Designing a nanobody against CheW

The target is the purine-binding chemotaxis protein CheW from a Bacillota bacterium.

Target sequence: MFFYYIKIIGGVTVEKDNKVVILKTQDRKYAIDVYNVERILEYTKPKALPETSEHIIGIMSYEESILPVIDLNKRLYKEGYLDTGENKIVVIIWEDHRLGLMVDDVLEIKDIEEDKIHKKAEVNTEIKKEYLKGFIKEDEDIIIYLNPNKIFSSSQKEELKDVIKDS

Starting nanobody, numbered sequentially along the chain: QVQLQESGGGLVQPGGSLRLSCAASGSTSFLLRMGWYRQAPGKQRELVAAIALPESTNYADSVKGRFTISRDNAKNTVYLQMNSLKPEDTAVYYCTASTLSSTDDYWGQGTQVTVSS

A model of the two together, with the target as the first chain:
Amino acid sequence: MFFYYIKIIGGVTVEKDNKVVILKTQDRKYAIDVYNVERILEYTKPKALPETSEHIIGIMSYEESILPVIDLNKRLYKEGYLDTGENKIVVIIWEDHRLGLMVDDVLEIKDIEEDKIHKKAEVNTEIKKEYLKGFIKEDEDIIIYLNPNKIFSSSQKEELKDVIKDS
Amino acid sequence: QVQLQESGGGLVQPGGSLRLSCAASGSTSFLLRMGWYRQAPGKQRELVAAIALPESTNYADSVKGRFTISRDNAKNTVYLQMNSLKPEDTAVYYCTASTLSSTDDYWGQGTQVTVSS
């Protein structure tokens, strides 16, 4: 099930299947592969766009291009959260483009043992399993392990690409 | 607190080549994006090339096809191979790096590249 992501890293061939960045948004924690993360930015309020999907908070300028900024809670749970101005934006590499994920904080990088990645966590969630690499249970926390390349439908991906292109 | 040390700059004739290196030291537990910016006299600093961990690269249009960025994660070092150099490439070249722990980039002191006859 897990993608062998590491083979594409520069002149170093390293298998690091389960090295993740832990992100926090209100009462939820997410994990994404560290190799999807380009950098962390201070939050700047994105420009809202009319008639776009709810999970698209807006856009901002990023290195001569447009960076769509995503509310993960809205995408995955139909719940948004407050933009406090103290949030961070995690820039990820997504299908030859870049997306920003608005988060409350970036907590840490962890090596996650395979036996802590569960496919059948009975979390009461509406998230389709195809969007996930699984759930990580650590002590009292359940962390949602995402594949950013799979959390959008085909039409949602085209919307994001149109937003980037129409800048 | 990451320290970046550039090397490899110098004087070269038009059409020549140089290879810049930048070694990171200090708190390097996870460098994310590394790259090169340049600043010519009287001009603003501009991106030259950047590379993220999965070899996702970004180049300024003015250097595409001539410059190649690469990195050695074991050595925390980024390289810029500069071929077919032009007088317009004359600038101070700065190494940059981002980390998970900070939203500010780290910058080196810069290395001079001069392309002239």

All structures and binding outcomes here are computed predictions, and none comes from an experiment.

The binder's Leu100, in CDR3, rests against the target's Val21, Ile40, Val106, Glu108 and Ile109. How would Leu100Tyr change predicted engagement with the target? It weakens it greatly, and the starting sequence remains the working design. The variant has no reliable bound position, so its contacts are unknown. A large ring with a polar tip probably fits this mostly aliphatic patch poorly.

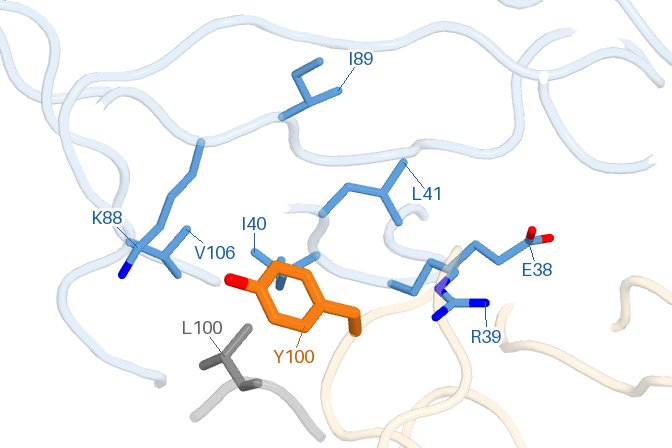
Leu100Tyr overlaid on the earlier design's pose, with the old side chain in gray, the new one in orange and target residues, including Ile40 and Val106, in blue. Each close-up shows one of several predicted models, with close polar atoms joined by dashes; only those that persist from model to model count as bonds in the text.

Nearby in CDR3, Ser98 only grazes the target's Glu38 and Arg39. What does Ser98Tyr do to the modelled strength of the complex? It weakens it sharply, and the mutation is dropped. No dependable pose emerges. The likely reason is that the space beside these target residues is too tight for an aromatic ring.

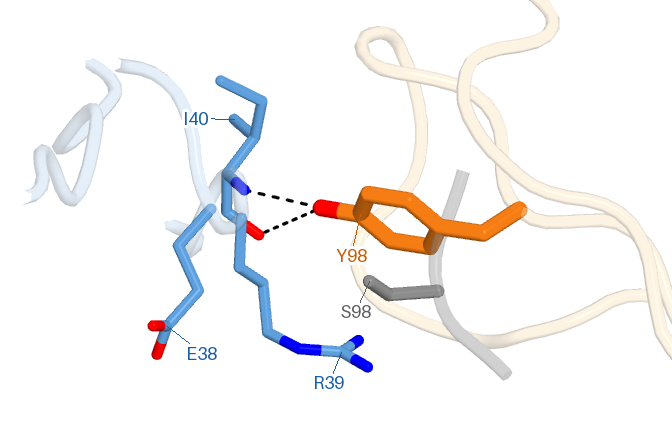
Ser98Tyr with the target's Glu38, Arg39 and Ile40.

Phe30, in the binder's CDR1, lies against the target's Val34 and Ile109. If you tried Phe30Val, what would you expect for binding? The prediction is an improvement, and Val30 enters the working design. Valine keeps the contact with Ile109 and gives up Val34. A compact hydrophobic side chain may let the loop settle more comfortably, though the contacts alone do not explain the gain.

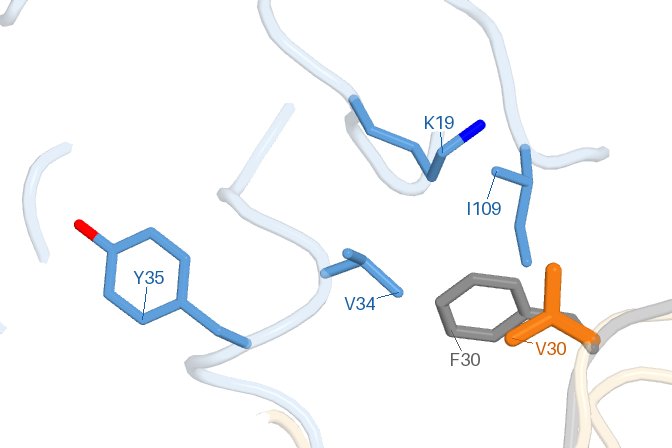
Phe30Val with the target's Lys19, Val34, Tyr35 and Ile109.

In CDR2, the binder's Pro54 sits against the target's Tyr35. Is Pro54Ser expected to increase affinity? Yes, a large increase is expected, and Ser54 is carried forward. Serine touches the same tyrosine, so no new partner accounts for the result. Proline's ring restricts the backbone, and replacing it with a small, less constrained residue may allow CDR2 a better shape.

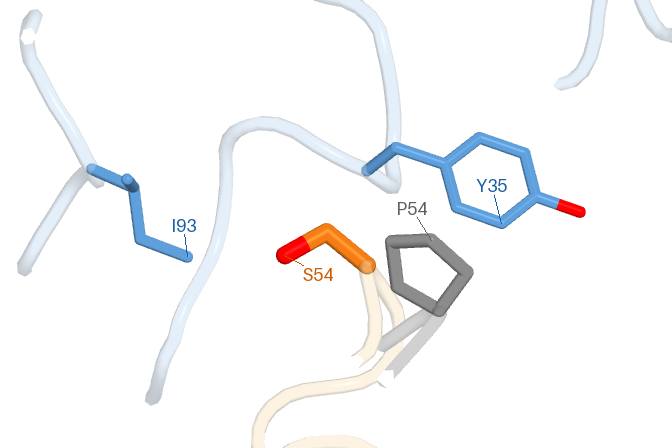
Pro54Ser with the target's Tyr35 and Ile93.

The binder's Arg33, in CDR1, lies against the target's Glu38 and shares a backbone hydrogen bond with it. It also forms a salt bridge with Glu63, despite the like charge of the target's Arg39 nearby. Thr103, in CDR3, touches the target's Ile40, Leu41, Glu42 and Lys88 and hydrogen bonds to Glu42. How would Arg33Asn/Thr103Ile alter modelled engagement? It weakens it greatly, and neither mutation is kept. Asn33 preserves the Glu38 contacts but loses the salt bridge. Ile103 touches only Leu41 and Glu42, with no hydrogen bond, and the binder's Leu100 loses the target's Glu108. The missing charge pair is a plausible cause, but the two mutations cannot be separated here.

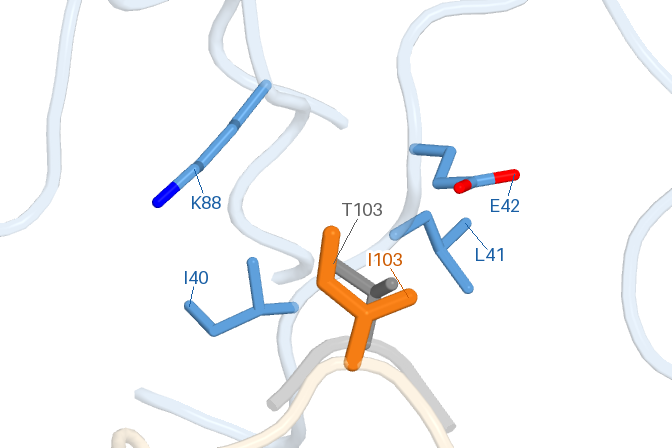
Thr103Ile, one mutation of the pair, with the target's Ile40, Leu41, Glu42 and Lys88.

The working design's Val30 touches the target's Ile109, while Thr103 lies along Ile40 to Glu42 and Lys88. What does Val30Leu/Thr103Tyr do to the predicted strength of the complex? Nothing notable, so the working design stands. Leu30 reaches Val34 as well as Ile109. Tyr103 keeps threonine's neighbors and trades the Glu42 hydrogen bond for a backbone-mediated one to the target's Arg39. Elsewhere, the binder's Leu32 gains the target's Glu38, while Leu100 loses Ile40, Val106 and Glu108. The gains and losses may simply cancel.

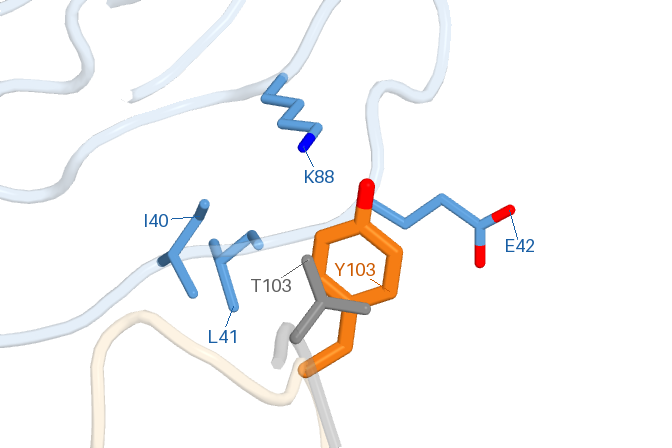
Thr103Tyr, one mutation of the pair, with the target's Ile40, Leu41, Glu42 and Lys88.

Leu53, in the binder's CDR2, covers the helical target residues Val34 and Tyr35. What would you anticipate for binding with Leu53Glu? A decline is predicted, and leucine stays. Glutamate holds on to Val34 but loses Tyr35, and the hydrogen bond from the binder's Thr103 to the target's Glu42 also disappears. A charged group is probably a poor substitute for leucine on this hydrophobic surface.

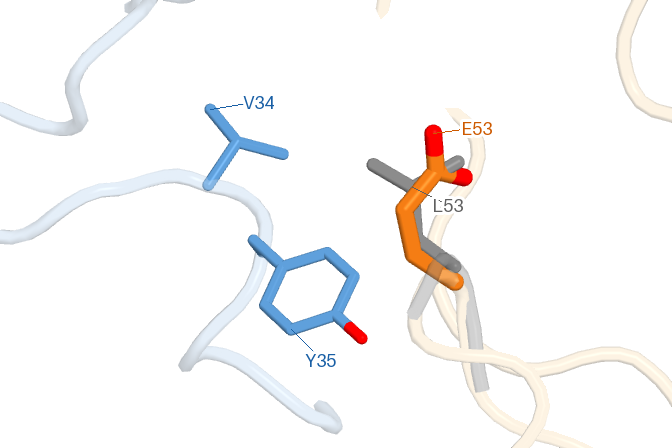
Leu53Glu with the target's Val34 and Tyr35.

The binder's Leu32, in CDR1, skims the target's Val34, Val37, Glu38 and Arg39, and Ser98 just brushes Arg39. Is Leu32His/Ser98Glu expected to raise affinity? No, a large decrease is expected, and both mutations are discarded. The variant finds no convincing placement on the target. Glutamate could in principle pair with Arg39, but it may be crowded or repelled by Glu38, and histidine may fit badly where leucine sat. Either mutation could be responsible.

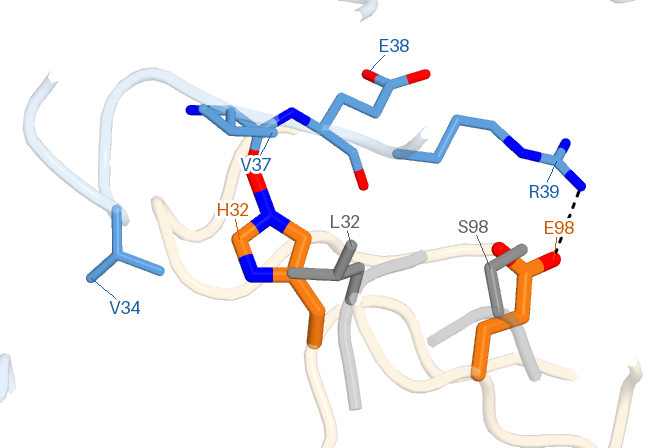
Leu32His/Ser98Glu with the target's Val34, Val37, Glu38 and Arg39.

Thr28, in the binder's CDR1, has no lasting contact with the target. How would Thr28Ile affect computed engagement? It leaves it essentially unchanged, and threonine is retained. Isoleucine makes no consistent contact either, so its extra hydrophobic surface presumably has nothing to bury itself against.

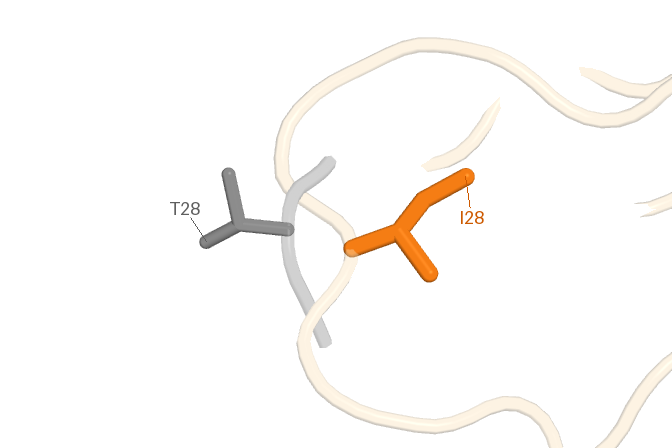
Thr28Ile, with no target residue close enough to be drawn.

The binder's Ser54 touches the target's Tyr35, and Thr103 hydrogen bonds to Glu42 while contacting Ile40, Leu41 and Lys88. What does Ser54Phe/Thr103His do to the complex? It is predicted to weaken it severely, and the pair is set aside. Phe54 touches Tyr35 and also the target's Val14. His103 hydrogen bonds to Glu42 but loses its other neighbors, and the binder's Leu100 slips off the target's Val21. The added bulk may shift the loops, although neither mutation can be singled out.

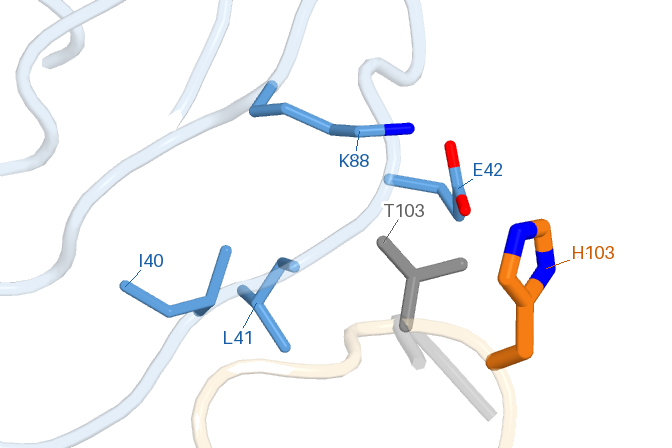
Thr103His, one mutation of the pair, with the target's Ile40, Leu41, Glu42 and Lys88.

The binder's Arg33 pairs with the backbone of the target's Glu38 and with the charge of Glu63. If you tried Arg33Val alone, what outcome would you anticipate? A steep decline in predicted binding, so arginine stays. No trustworthy bound arrangement is found. Valine is short and uncharged and cannot form the salt bridge. Together with the earlier asparagine variant, this suggests that arginine's reach and charge matter more than any repulsion from the target's Arg39.

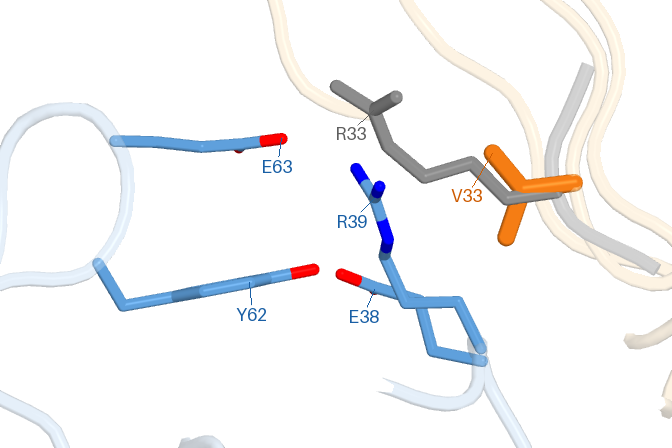
Arg33Val overlaid on the earlier design's pose, with the target's Glu38, Arg39, Tyr62 and Glu63.

Ser54 of the working design rests on the target's Tyr35. Is the conservative mutation Ser54Thr expected to increase affinity? No, a decrease is expected, and serine is retained. Threonine still touches Tyr35, while the binder's Leu100 loses the target's Glu108. The contacts offer little explanation, but a branch close to the backbone may constrain the loop, which would fit serine's advantage over proline too.

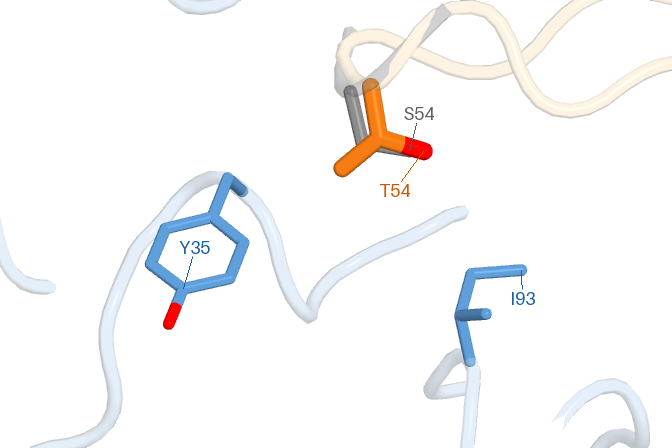
Ser54Thr with the target's Tyr35 and Ile93.

The binder's Thr103 has its hydrogen bond to the target's Glu42 and its contacts with Ile40, Leu41 and Lys88. How would Thr103Asn by itself change predicted engagement? It leaves it about the same, and the mutation is not adopted. Asn103 only grazes Glu42, but the binder's neighboring Ser102 takes up Ile40 and Leu41. The binder's Ser56 also gains a hydrogen bond to the target's Arg98, while Leu100 loses Ile40. The loop appears able to redistribute its contacts, so threonine's particular interactions are probably replaceable.

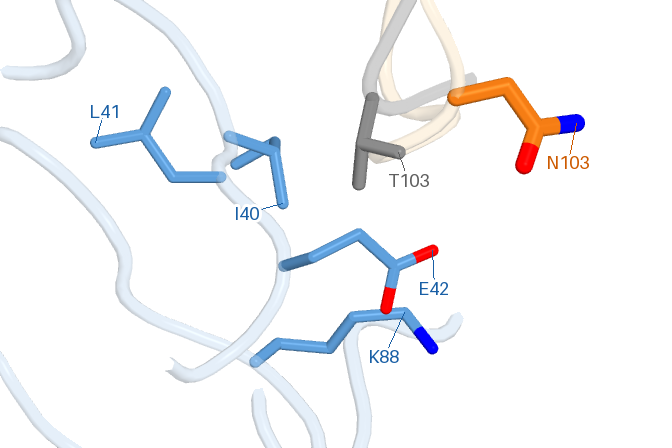
Thr103Asn with the target's Ile40, Leu41, Glu42 and Lys88.

Ser56, in the binder's CDR2, is only marginally in touch with the target's Ile93 and Arg98. What does Ser56Val do to the modelled strength of the complex? Nothing of note, and serine stays. Valine settles against Ile93, a reasonable hydrophobic match, but this peripheral contact seems to contribute too little to matter.

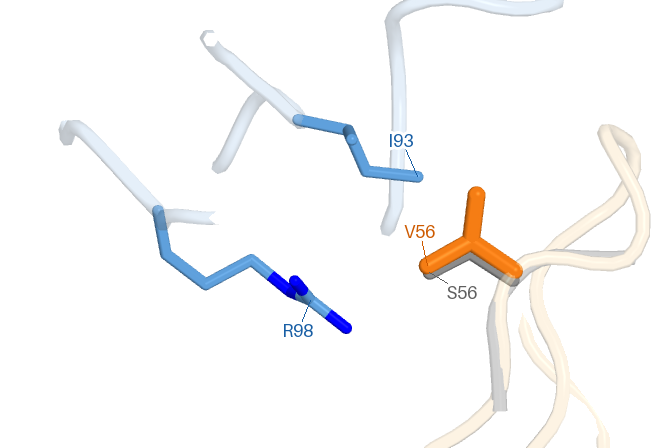
Ser56Val with the target's Ile93 and Arg98.

In the binder's CDR3, Ser98 brushes the target's Arg39, and Leu100 contacts Val21, Ile40, Val106, Glu108 and Ile109. What would you anticipate from Ser98Ala/Leu100Val? Predicted binding improves, and both mutations join the working design. Ala98 now rests against Arg39, while Val100 keeps Val21, Val106 and Ile109 and lets go of Ile40 and Glu108. The binder's Leu32 gains the target's Glu38, and Thr103 loses its hydrogen bond to Glu42. Smaller nonpolar side chains may seat CDR3 more snugly, in keeping with the results for tyrosine at both positions, but the credit belongs to the pair.

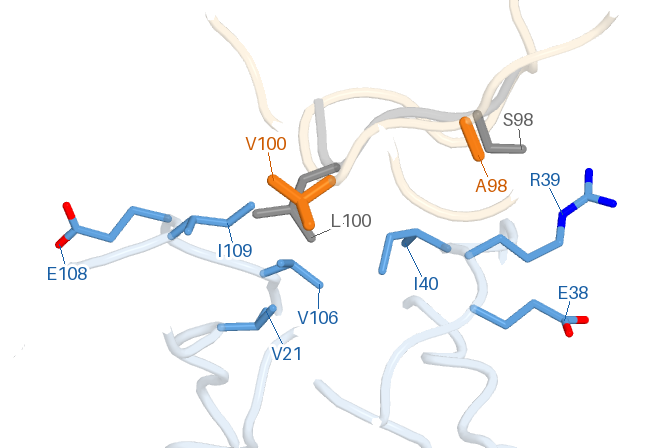
Ser98Ala/Leu100Val with target residues including Val21, Arg39, Val106 and Ile109.

Ala52, in the binder's CDR2, makes only faint contact with the target's Ile93. Is Ala52Ser expected to increase affinity? No, little change is expected, and alanine remains. Serine lightly touches the target's Glu38 and Ile93, and the binder's Ser56 gains a hydrogen bond to the target's Arg98. That bond also appeared with Thr103Asn without a net benefit, so it probably counts for little.

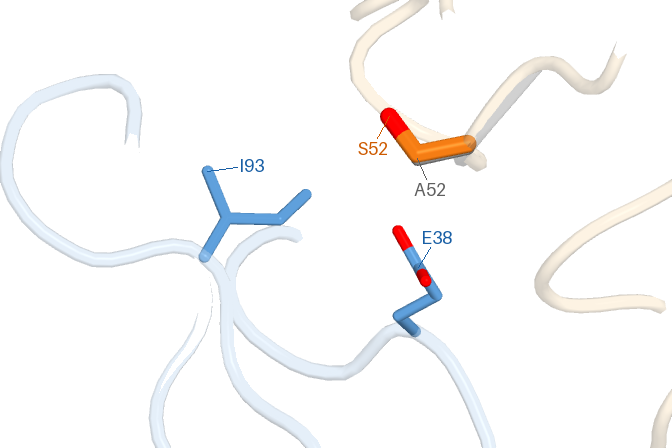
Ala52Ser with the target's Glu38 and Ile93.

The best design overall carries Phe30Val/Pro54Ser/Ser98Ala/Leu100Val. It is predicted to bind far better than the starting nanobody, and its interface is modelled with confidence.

Final sequence: QVQLQESGGGLVQPGGSLRLSCAASGSTSVLLRMGWYRQAPGKQRELVAAIALSESTNYADSVKGRFTISRDNAKNTVYLQMNSLKPEDTAVYYCTAATVSSTDDYWGQGTQVTVSS

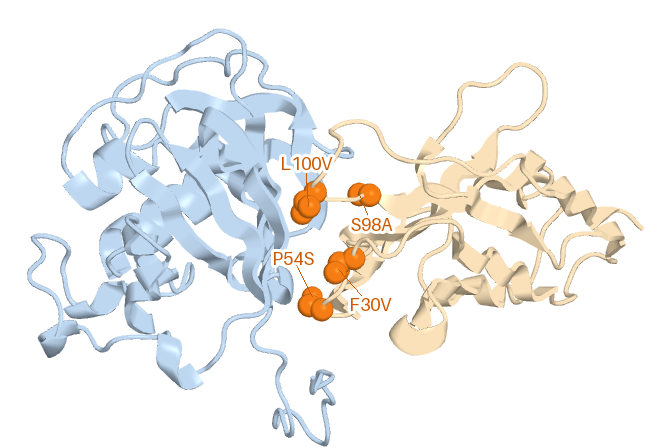
The whole final complex, with the target in pale blue, the binder in pale orange and the side chains that differ from the start as orange spheres.

Against this target, the predictions favor modest nonpolar side chains supported by charge pairs. The binder's Val100 meets the target's Val21, Val106 and Ile109, and Val30 meets Ile109 and Lys19. The binder's Leu53 covers the target's Val34 and Tyr35, with serine the preferred residue beside it at position 54.

Around the target's Glu38 and Arg39, the predictions favor keeping Arg33, with its backbone bond to Glu38 and its salt bridge to the target's Glu63, and a small residue such as alanine at binder position 98. In the final model the binder's Leu32 also touches Glu38, Asp105 pairs with Arg39, and Asn58 and the framework residue Leu47 contact Glu63, though none of these was tested alone. Binder position 103 lies along the target's Ile40 to Glu42 and accepts threonine or asparagine, and the mutations tried at binder positions 28, 52 and 56 make little difference.

The predictions argue against tyrosine at binder positions 98 and 100, glutamate at 53, proline or threonine at 54, and trading Arg33 for a short neutral residue. Overall they favor a comfortable fit over added bulk or extra contacts at the rim.